Designing a minibinder against a plant protein annotated as angiotensin-converting enzyme 2

What is the target? It is a protein annotated as Angiotensin-converting enzyme 2, from Pentapetalae, a large group of flowering plants. The chain used here may be only one domain of it.

Target sequence: MGESSTSYIRMVQRLIEECIIFKMSKEECMEALSNHANIQPIITSTVWKELEKENKEFFEAYAKSREERGSELETRQGIQKLLLDSFKKDTATSDAYCDNN

Where does the binder sit? On a mostly helical surface of the target. Greasy residues (I9, I20, I21, I42, I43, L51, F58, F59) lie among polar and charged ones (R10, E17, Q40, T46, E50, E54), with N55 in a loop.

What is the binder? A helical minibinder of 76 residues, whose last stretch, from about F69 on, is a loop that also touches the target.

Starting binder sequence: SSEELMEAAAEMLEVLKRKDDRDPEELLRAAAQLFELAINNPEAYEDPEFVEYLEEAVRIIAEEEGGDFFRLRRLQ

How are the mutations judged? Each trial changes the baseline, the best design so far, and replaces it only if the variant comes out better. All structures and outcomes here are computed, not measured, so experiments might show something different.

Would you expect V58L, G67A and F70L together to destabilise the binder–target complex? Yes, the complex is likely destabilised, and by a large margin, so the baseline stays. In the baseline, V58 on helix 4 rests on the target's T46, loop residue G67 only grazes E54, and loop residue F70 covers I9, E50, L51 and E54 while its backbone hydrogen-bonds to N55. The variant has no reliable modelled docking, so its new contacts can't be read. Losing the aromatic ring at 70 may contribute, but the three mutations can't be separated.

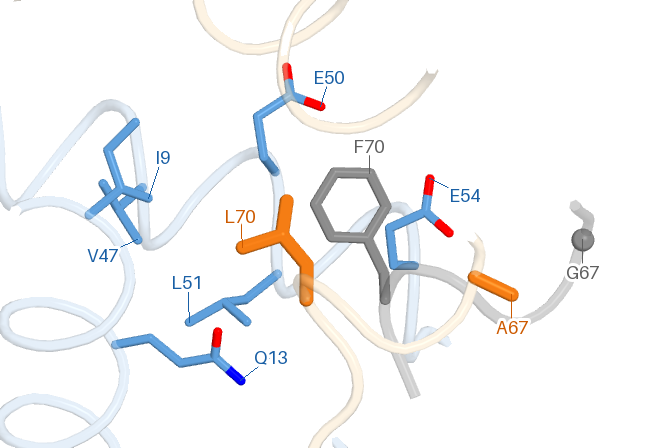
Close-up of F70L and G67A near the target's I9, E50, L51 and E54, with the old side chains gray, the new ones orange and the target's residues blue. Dashes in these pictures mark polar contacts in a single prediction; the text goes by what most predictions agree on, which may be fewer bonds.

Thinking about P42N, L54M and F69L for the binder. Worth it? Probably not; binding is predicted to fall, and the baseline is kept. At the start of helix 3, N42 swaps P42's contact with the target's Q40 for a hydrogen bond to it. On helix 4, M54 still meets I42 and adds I43. In the loop, L69 keeps I9 and R10 and gains a backbone hydrogen bond to Q13, but loses T6. One possible reason is that leucine is smaller than phenylalanine and covers less of the surface.

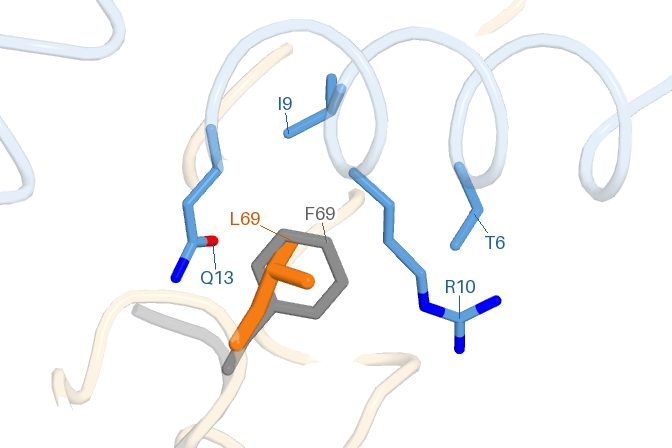
Close-up of F69L with the target's T6, I9, R10 and Q13.

Is binding impaired by A38S, L54Y and R71N? Yes, it is predicted to be badly impaired, and the baseline is unchanged. A38 on helix 2 lightly touches the target's Q40 and I43, L54 on helix 4 sits against I42, and loop residue R71 brushes Q13 and N55. The model gives no trustworthy placement for the variant. Tyrosine is bulkier and more polar than leucine, which may suit greasy I42 less well, though either of the other mutations could share the blame.

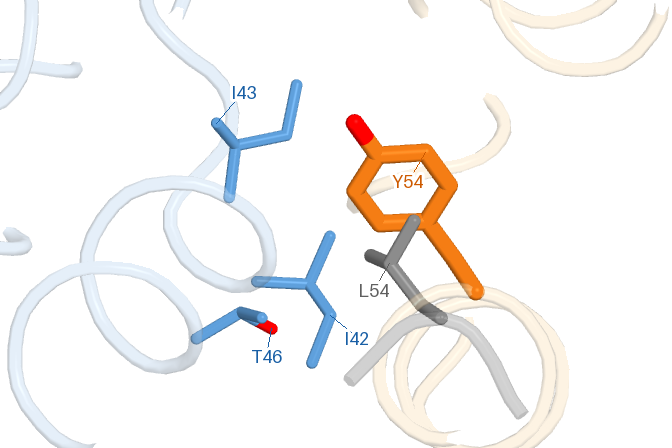
Close-up of L54Y, the variant laid onto the earlier design's pose, with the target's I42, I43 and T46.

Would you expect Q33N and L54M to destabilise the binder–target complex? Yes, the complex is likely destabilised, by a large margin, so neither mutation is carried forward. Q33 on helix 2 has no lasting contact with the target, while L54 on helix 4 lies on I42. With no dependable docking for the variant, the contacts don't explain the size of the drop. Methionine is also greasy, so lost greasiness is not an obvious cause.

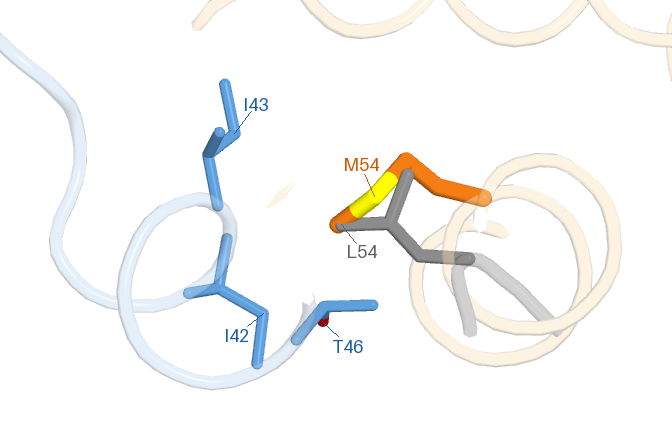
Close-up of L54M with the target's I42, I43 and T46.

Thinking about L54K and F69W for the binder. Worth it? Probably not; binding is predicted to fall sharply, and the baseline holds. L54, on helix 4, rests on the target's I42, and F69, in the loop, covers T6, I9 and R10. The variant's docking is too uncertain to show what K54 and W69 touch. A charged lysine is likely a poor partner for greasy I42, but the larger tryptophan could also be at fault.

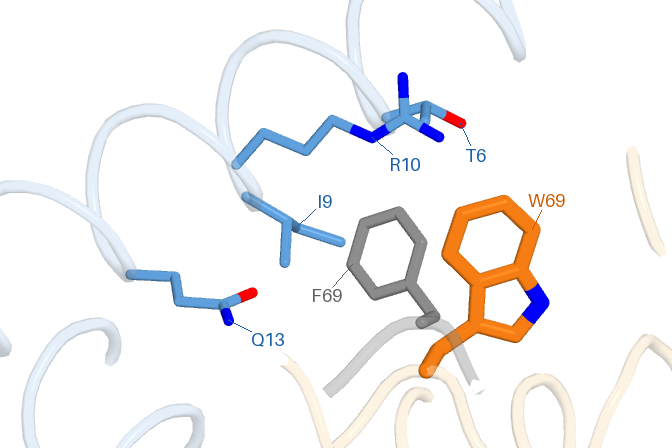
Close-up of F69W, the variant laid onto the earlier design's pose, with the target's T6, I9, R10 and Q13.

Is binding impaired by V58A, R71K and R73M? Yes, strongly impaired, according to the prediction, and the baseline remains. V58 on helix 4 leans on the target's T46; in the loop, R71 grazes Q13 and N55, and R73 grazes E17. No clear docking emerges for the variant. Alanine's smaller side chain may leave T46 less covered, but the loop mutations came along too, so the cause stays open.

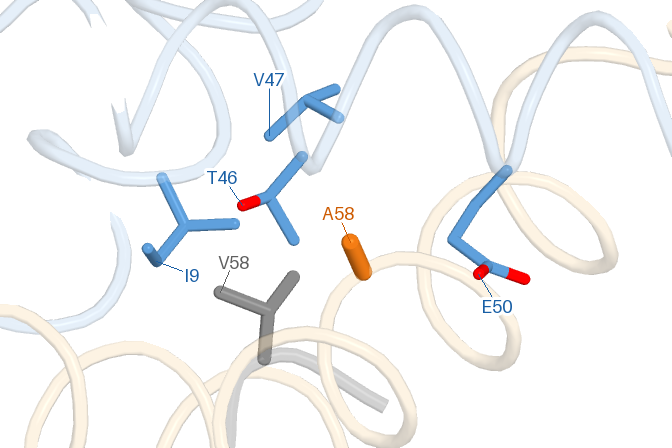
Close-up of V58A with the target's I9, T46, V47 and E50.

Would you expect N41R, E55I and R71A to destabilise the binder–target complex? No, complex stability likely stays the same, and the baseline is retained. Position 41, in a loop before helix 3, has no steady contact before or after. On helix 4, E55 touches the target's T46, whereas I55 turns to I42. In the last loop, A71 grazes Q13 and E17 where R71 grazed Q13 and N55. F35 loses I43 and L54 loses I42, so I55's new greasy contact may simply offset losses nearby.

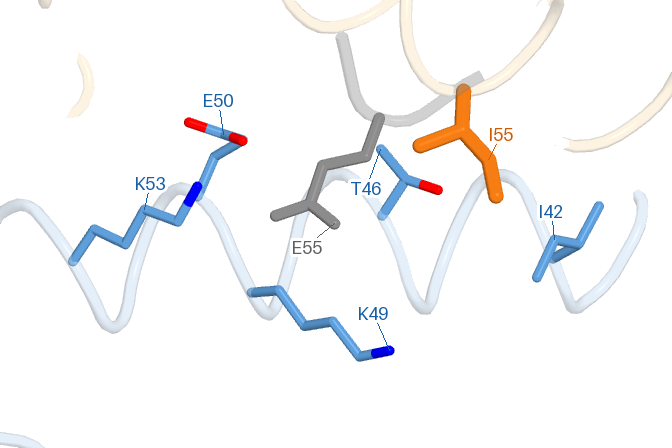
Close-up of E55I with the target's I42, T46, K49, E50 and K53.

Thinking about F35I, R59K and L75I for the binder. Worth it? Probably not; binding is predicted to fall, and the baseline stands. On helix 2, F35 reaches the target's S5, Y8, I9 and I43, but the smaller I35 keeps only S5 and I9, a likely part of the loss. On helix 4, K59 grazes E50 just as R59 did. Near the chain's end, I75 keeps all of L75's partners: E17, I20, I21 and F58. Elsewhere, I61 loses I9 and R74 loses E17.

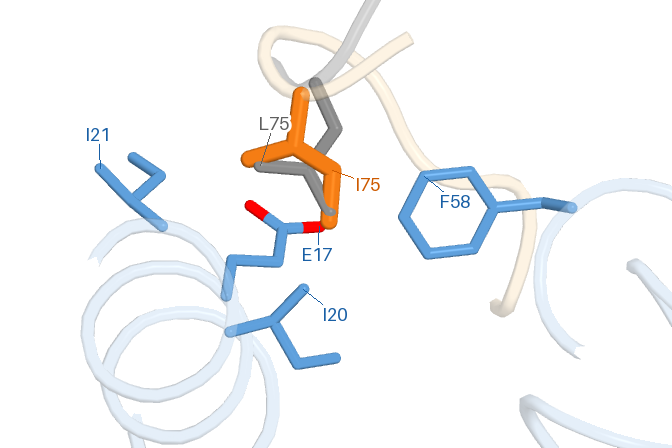
Close-up of L75I with the target's E17, I20, I21 and F58.

Is binding impaired by P42K, V51L and F70M? No, it is predicted to be preserved, though without a gain, so the baseline is not replaced. K42, at the start of helix 3, gives up P42's contact with the target's Q40, and on helix 4 L51 only skims I42, where V51 sat firmly. In the loop, M70 lets go of I9 but keeps E50, L51, E54 and the backbone hydrogen bond to N55. Methionine is long and greasy, which may be why it can stand in for phenylalanine here.

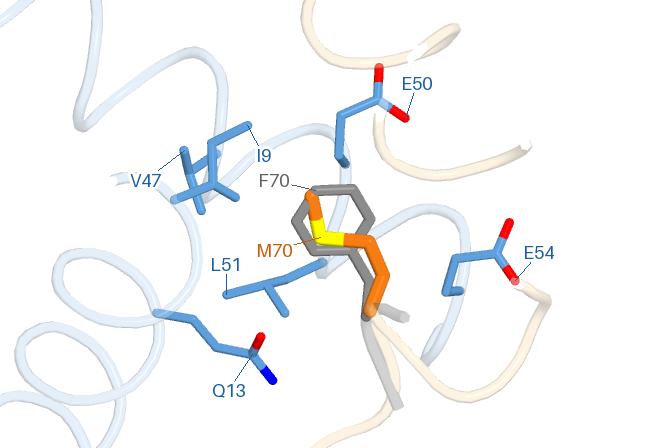
Close-up of F70M with the target's I9, Q13, V47, E50, L51 and E54.

Would you expect I39K and E55Q to destabilise the binder–target complex? No, the complex is likely stabilised, and this pair becomes the new baseline. K39 on helix 2 still lies along the target's Y8 and I43, as I39 did, and Q55 on helix 4 still touches T46, as E55 did. Nearby, L54 gains T46 and V58 gains I9. Q55 also removes a negative charge from the side of the binder facing acidic E50, which may help, but the two mutations share the credit.

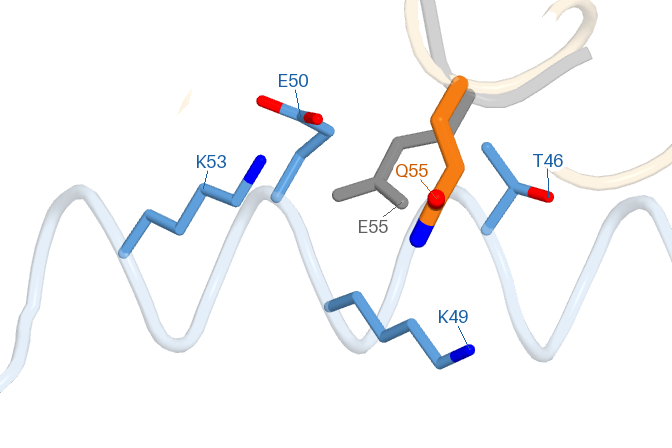
Close-up of E55Q with the target's T46, K49, E50 and K53.

Thinking about P42Y, F70A and L75K for the binder. Worth it? Probably not; a large fall in binding is predicted, and the new baseline is kept. In the loop, A70 loses everything F70 held: the target's I9, E50, L51 and E54, and the backbone hydrogen bond to N55. K75 keeps only I21 of L75's four partners (E17, I20, I21, F58), and Y42 on helix 3 loses its light touch on Q40. The whole binder shifts, and new contacts such as Q55 on I42 don't appear to make up for it. The loss of two large greasy side chains is a likely reason.

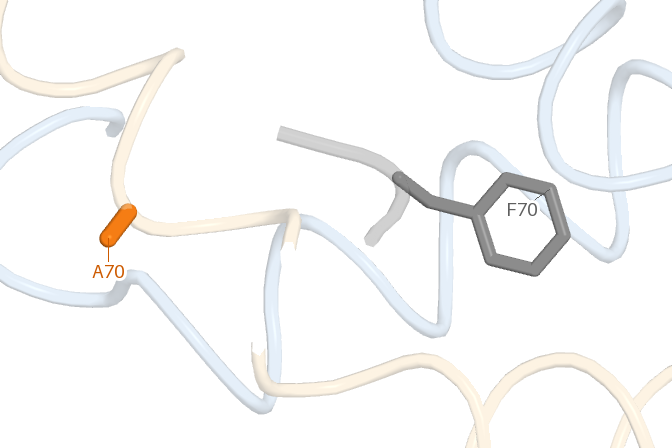
Close-up of F70A, the old binder laid onto the new pose, with no target residue close enough to be drawn.

Is binding impaired by Y45F and I61V? Yes, and severely, by the model's estimate; the baseline stays put. F45 on helix 3 keeps Y45's contact with the target's I42 and adds Q40. On helix 4, V61 only skims S5, T6 and I9, which I61 pressed against. F35 and K39 lose I43, and L54 loses I42, despite some new contacts at S5 and T6. Valine's shorter side chain may cover less here, though the pair was tried together.

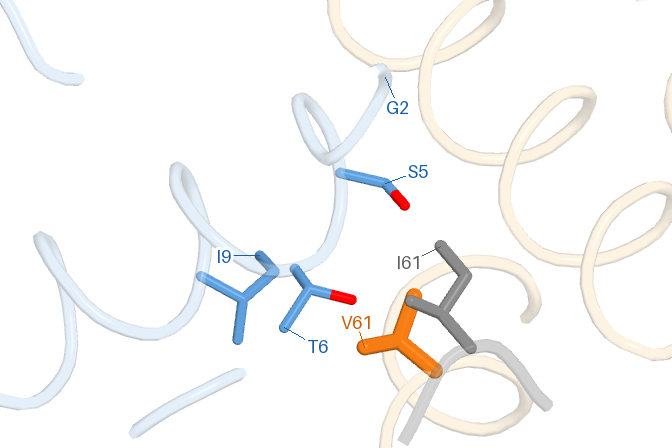
Close-up of I61V with the target's G2, S5, T6 and I9.

Would you expect E26V and L75N to destabilise the binder–target complex? Yes, the complex is likely destabilised, so the baseline is not changed. Position 26 on helix 2 has no steady contact either way. At the chain's end, L75 is buried against the target's E17, I20, I21 and F58, while N75 just grazes N55 and F58. A small polar side chain is probably a poor match for that greasy patch. The binder's R73 also comes near the target's R14, a like charge, and L54 loses T46.

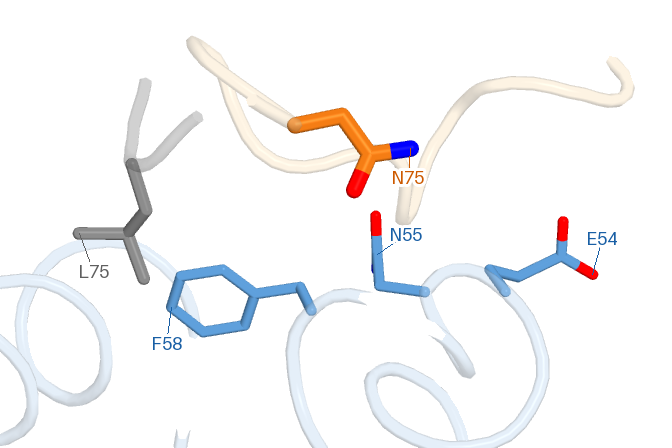
Close-up of L75N, the old binder laid onto the new pose, with the target's E54, N55 and F58.

Thinking about N41Y, P42Y and Y45V for the binder. Worth it? Not for binding; no change is expected, and the baseline carries on. Y41, in the loop before helix 3, loses a faint touch on the target's Q40, while Y42 gains a firmer one. V45 on helix 3 drops Y45's contact with I42, perhaps because valine is much smaller. The gain and the losses may roughly cancel.

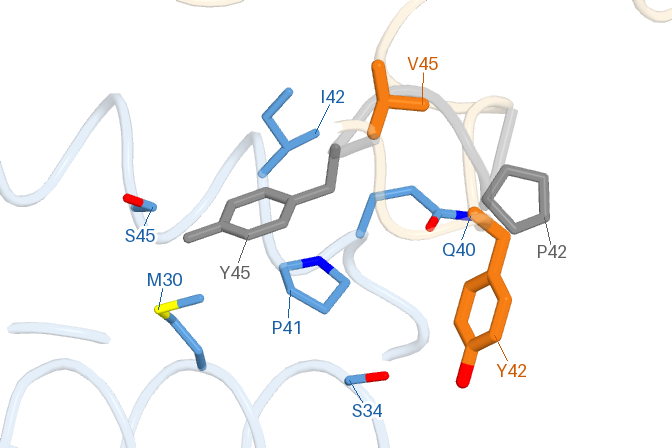
Close-up of Y45V and P42Y with the target's M30, S34, Q40, P41, I42 and S45.

Is binding impaired by F50L and E56L? No, it is predicted to be preserved, and the baseline remains as it was. Both positions are on helix 4 and have no steady contact in the baseline. L50 now meets the target's I42, a greasy pairing, while L56 stays clear. V51 and Q55 pick up K49, and E46 hydrogen-bonds to S45, but K39 loses I43 and Y45 loses I42. The contacts are reshuffled with no clear net gain.

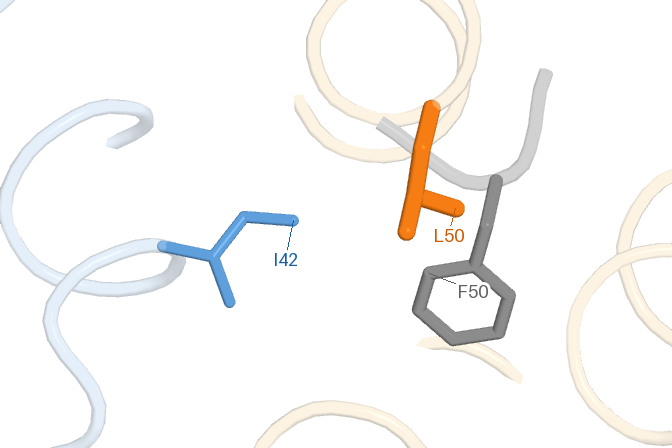
Close-up of F50L with the target's I42.

Would you expect P42N, E65K and F70R to destabilise the binder–target complex? Yes, the complex is likely destabilised, by a wide margin, and the baseline is kept. P42 on helix 3 lightly touches the target's Q40. E65 on helix 4 rests on T6, with E3, a like charge, nearby. Loop residue F70 covers I9, E50, L51 and E54. The variant can't be docked with confidence. Arginine may lose out where F70 met greasy I9 and L51, but the trial doesn't isolate it.

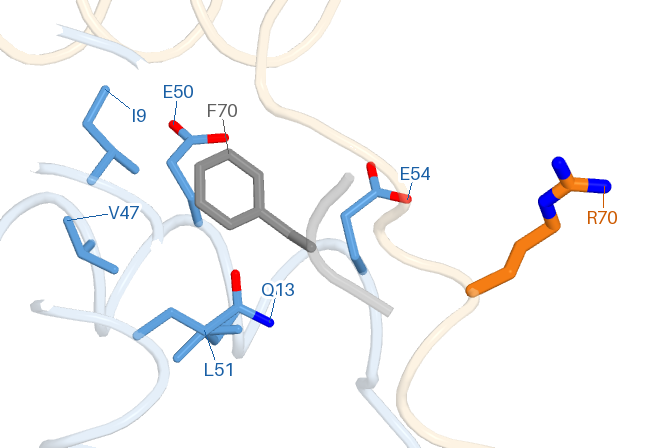
Close-up of F70R, the variant laid onto the earlier design's pose, with the target's I9, Q13, V47, E50, L51 and E54.

Thinking about L54T and F70M for the binder. Worth it? Probably not; binding is predicted to fall steeply, and the baseline survives. T54 on helix 4 loses both of L54's partners, the target's I42 and T46. M70 in the loop again loses I9 but keeps E50, L51, E54 and the backbone hydrogen bond to N55. The binder shifts, and I61 lets go of T6. Threonine is smaller and more polar than leucine, so L54T is the likelier culprit, particularly as F70M was tolerated in an earlier set.

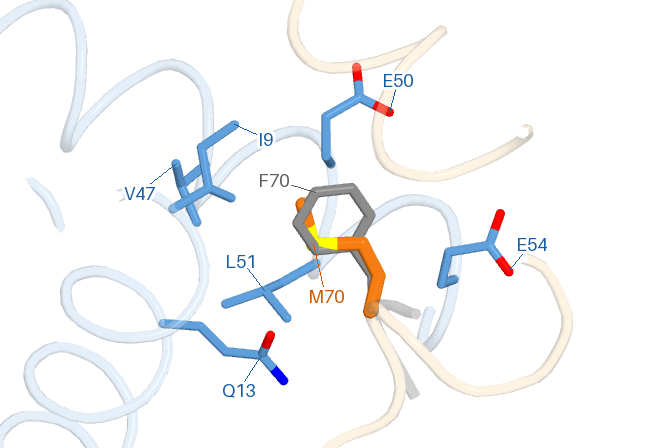
Close-up of F70M with the target's I9, Q13, V47, E50, L51 and E54.

Is binding impaired by F35L, A44V and Y45F? Not at all; it is predicted to be enhanced, by a large margin, and the trio becomes the baseline. L35 on helix 2 gives up the target's Y8 but keeps S5, I9 and I43. On helix 3, V44 loses A44's contact with I42, while F45 keeps Y45's. Around them, A38 gains I43, P42 settles on Q40, and K39's backbone hydrogen-bonds to Q40. F45 lacks tyrosine's polar hydroxyl, which may suit greasy I42, but no single mutation can claim the gain.

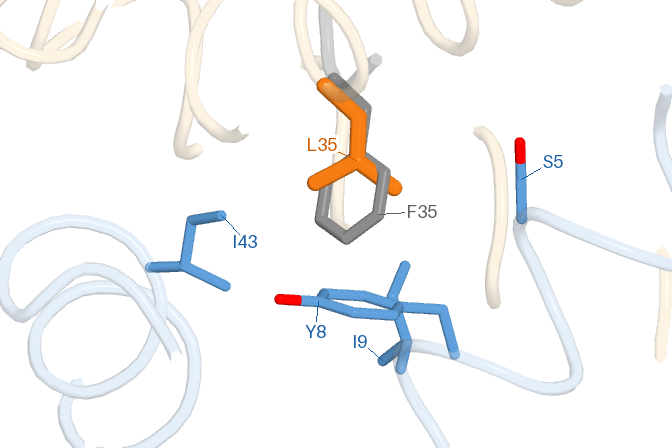
Close-up of F35L with the target's S5, Y8, I9 and I43.

Which design is the overall best? The one from that trial, which carries F35L, I39K, A44V, Y45F and E55Q relative to the start, and is predicted to bind far better than it.

Final binder sequence: SSEELMEAAAEMLEVLKRKDDRDPEELLRAAAQLLELAKNNPEVFEDPEFVEYLQEAVRIIAEEEGGDFFRLRRLQ

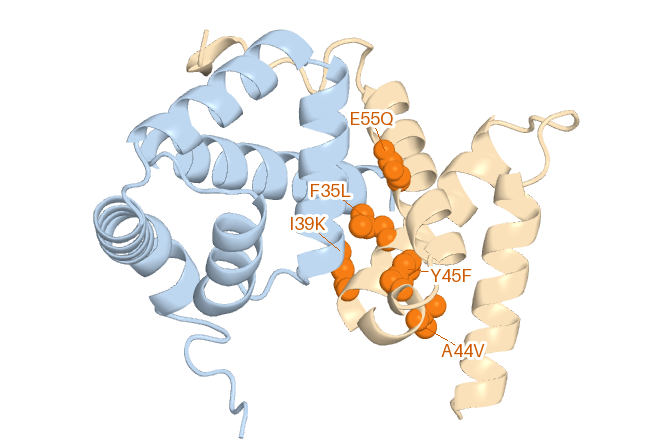
The whole final complex, with the target pale blue, the binder pale orange and the side chains that differ from the start as orange spheres.

So what does this target want from a binder? The predictions favour a greasy core with polar edges. At 54, leucine serves the target's I42 and T46; methionine, tyrosine, lysine and threonine all appear in weaker sets, though never alone. At 70, a large greasy side chain looks important over I9, E50, L51 and E54. Methionine passes in one set, while leucine, alanine and arginine appear only in sets that fall sharply. At 75, leucine fits the pocket of E17, I20, I21 and F58, and polar or charged replacements look risky. F69, V58 and I61 also seem best left alone, since every set that changes them is predicted to be weaker.

Where is there room to change? Position 42 tolerates lysine or tyrosine in some sets, and 41, 50 and 56 accept changes without a predicted loss. At 35, leucine belongs to a much better set and isoleucine to a worse one. Lysine at 39 and glutamine at 55 arrive together in a better set, and in the final model Q55 hydrogen-bonds to the target's E50, while R59 and E65 form salt bridges with E50 and R10. What to avoid, on these predictions, is shrinking or charging the greasy contacts at 54, 70 and 75. Most mutations were tried in groups, so these are leanings rather than rules, and whether any of these designs truly binds is still unknown.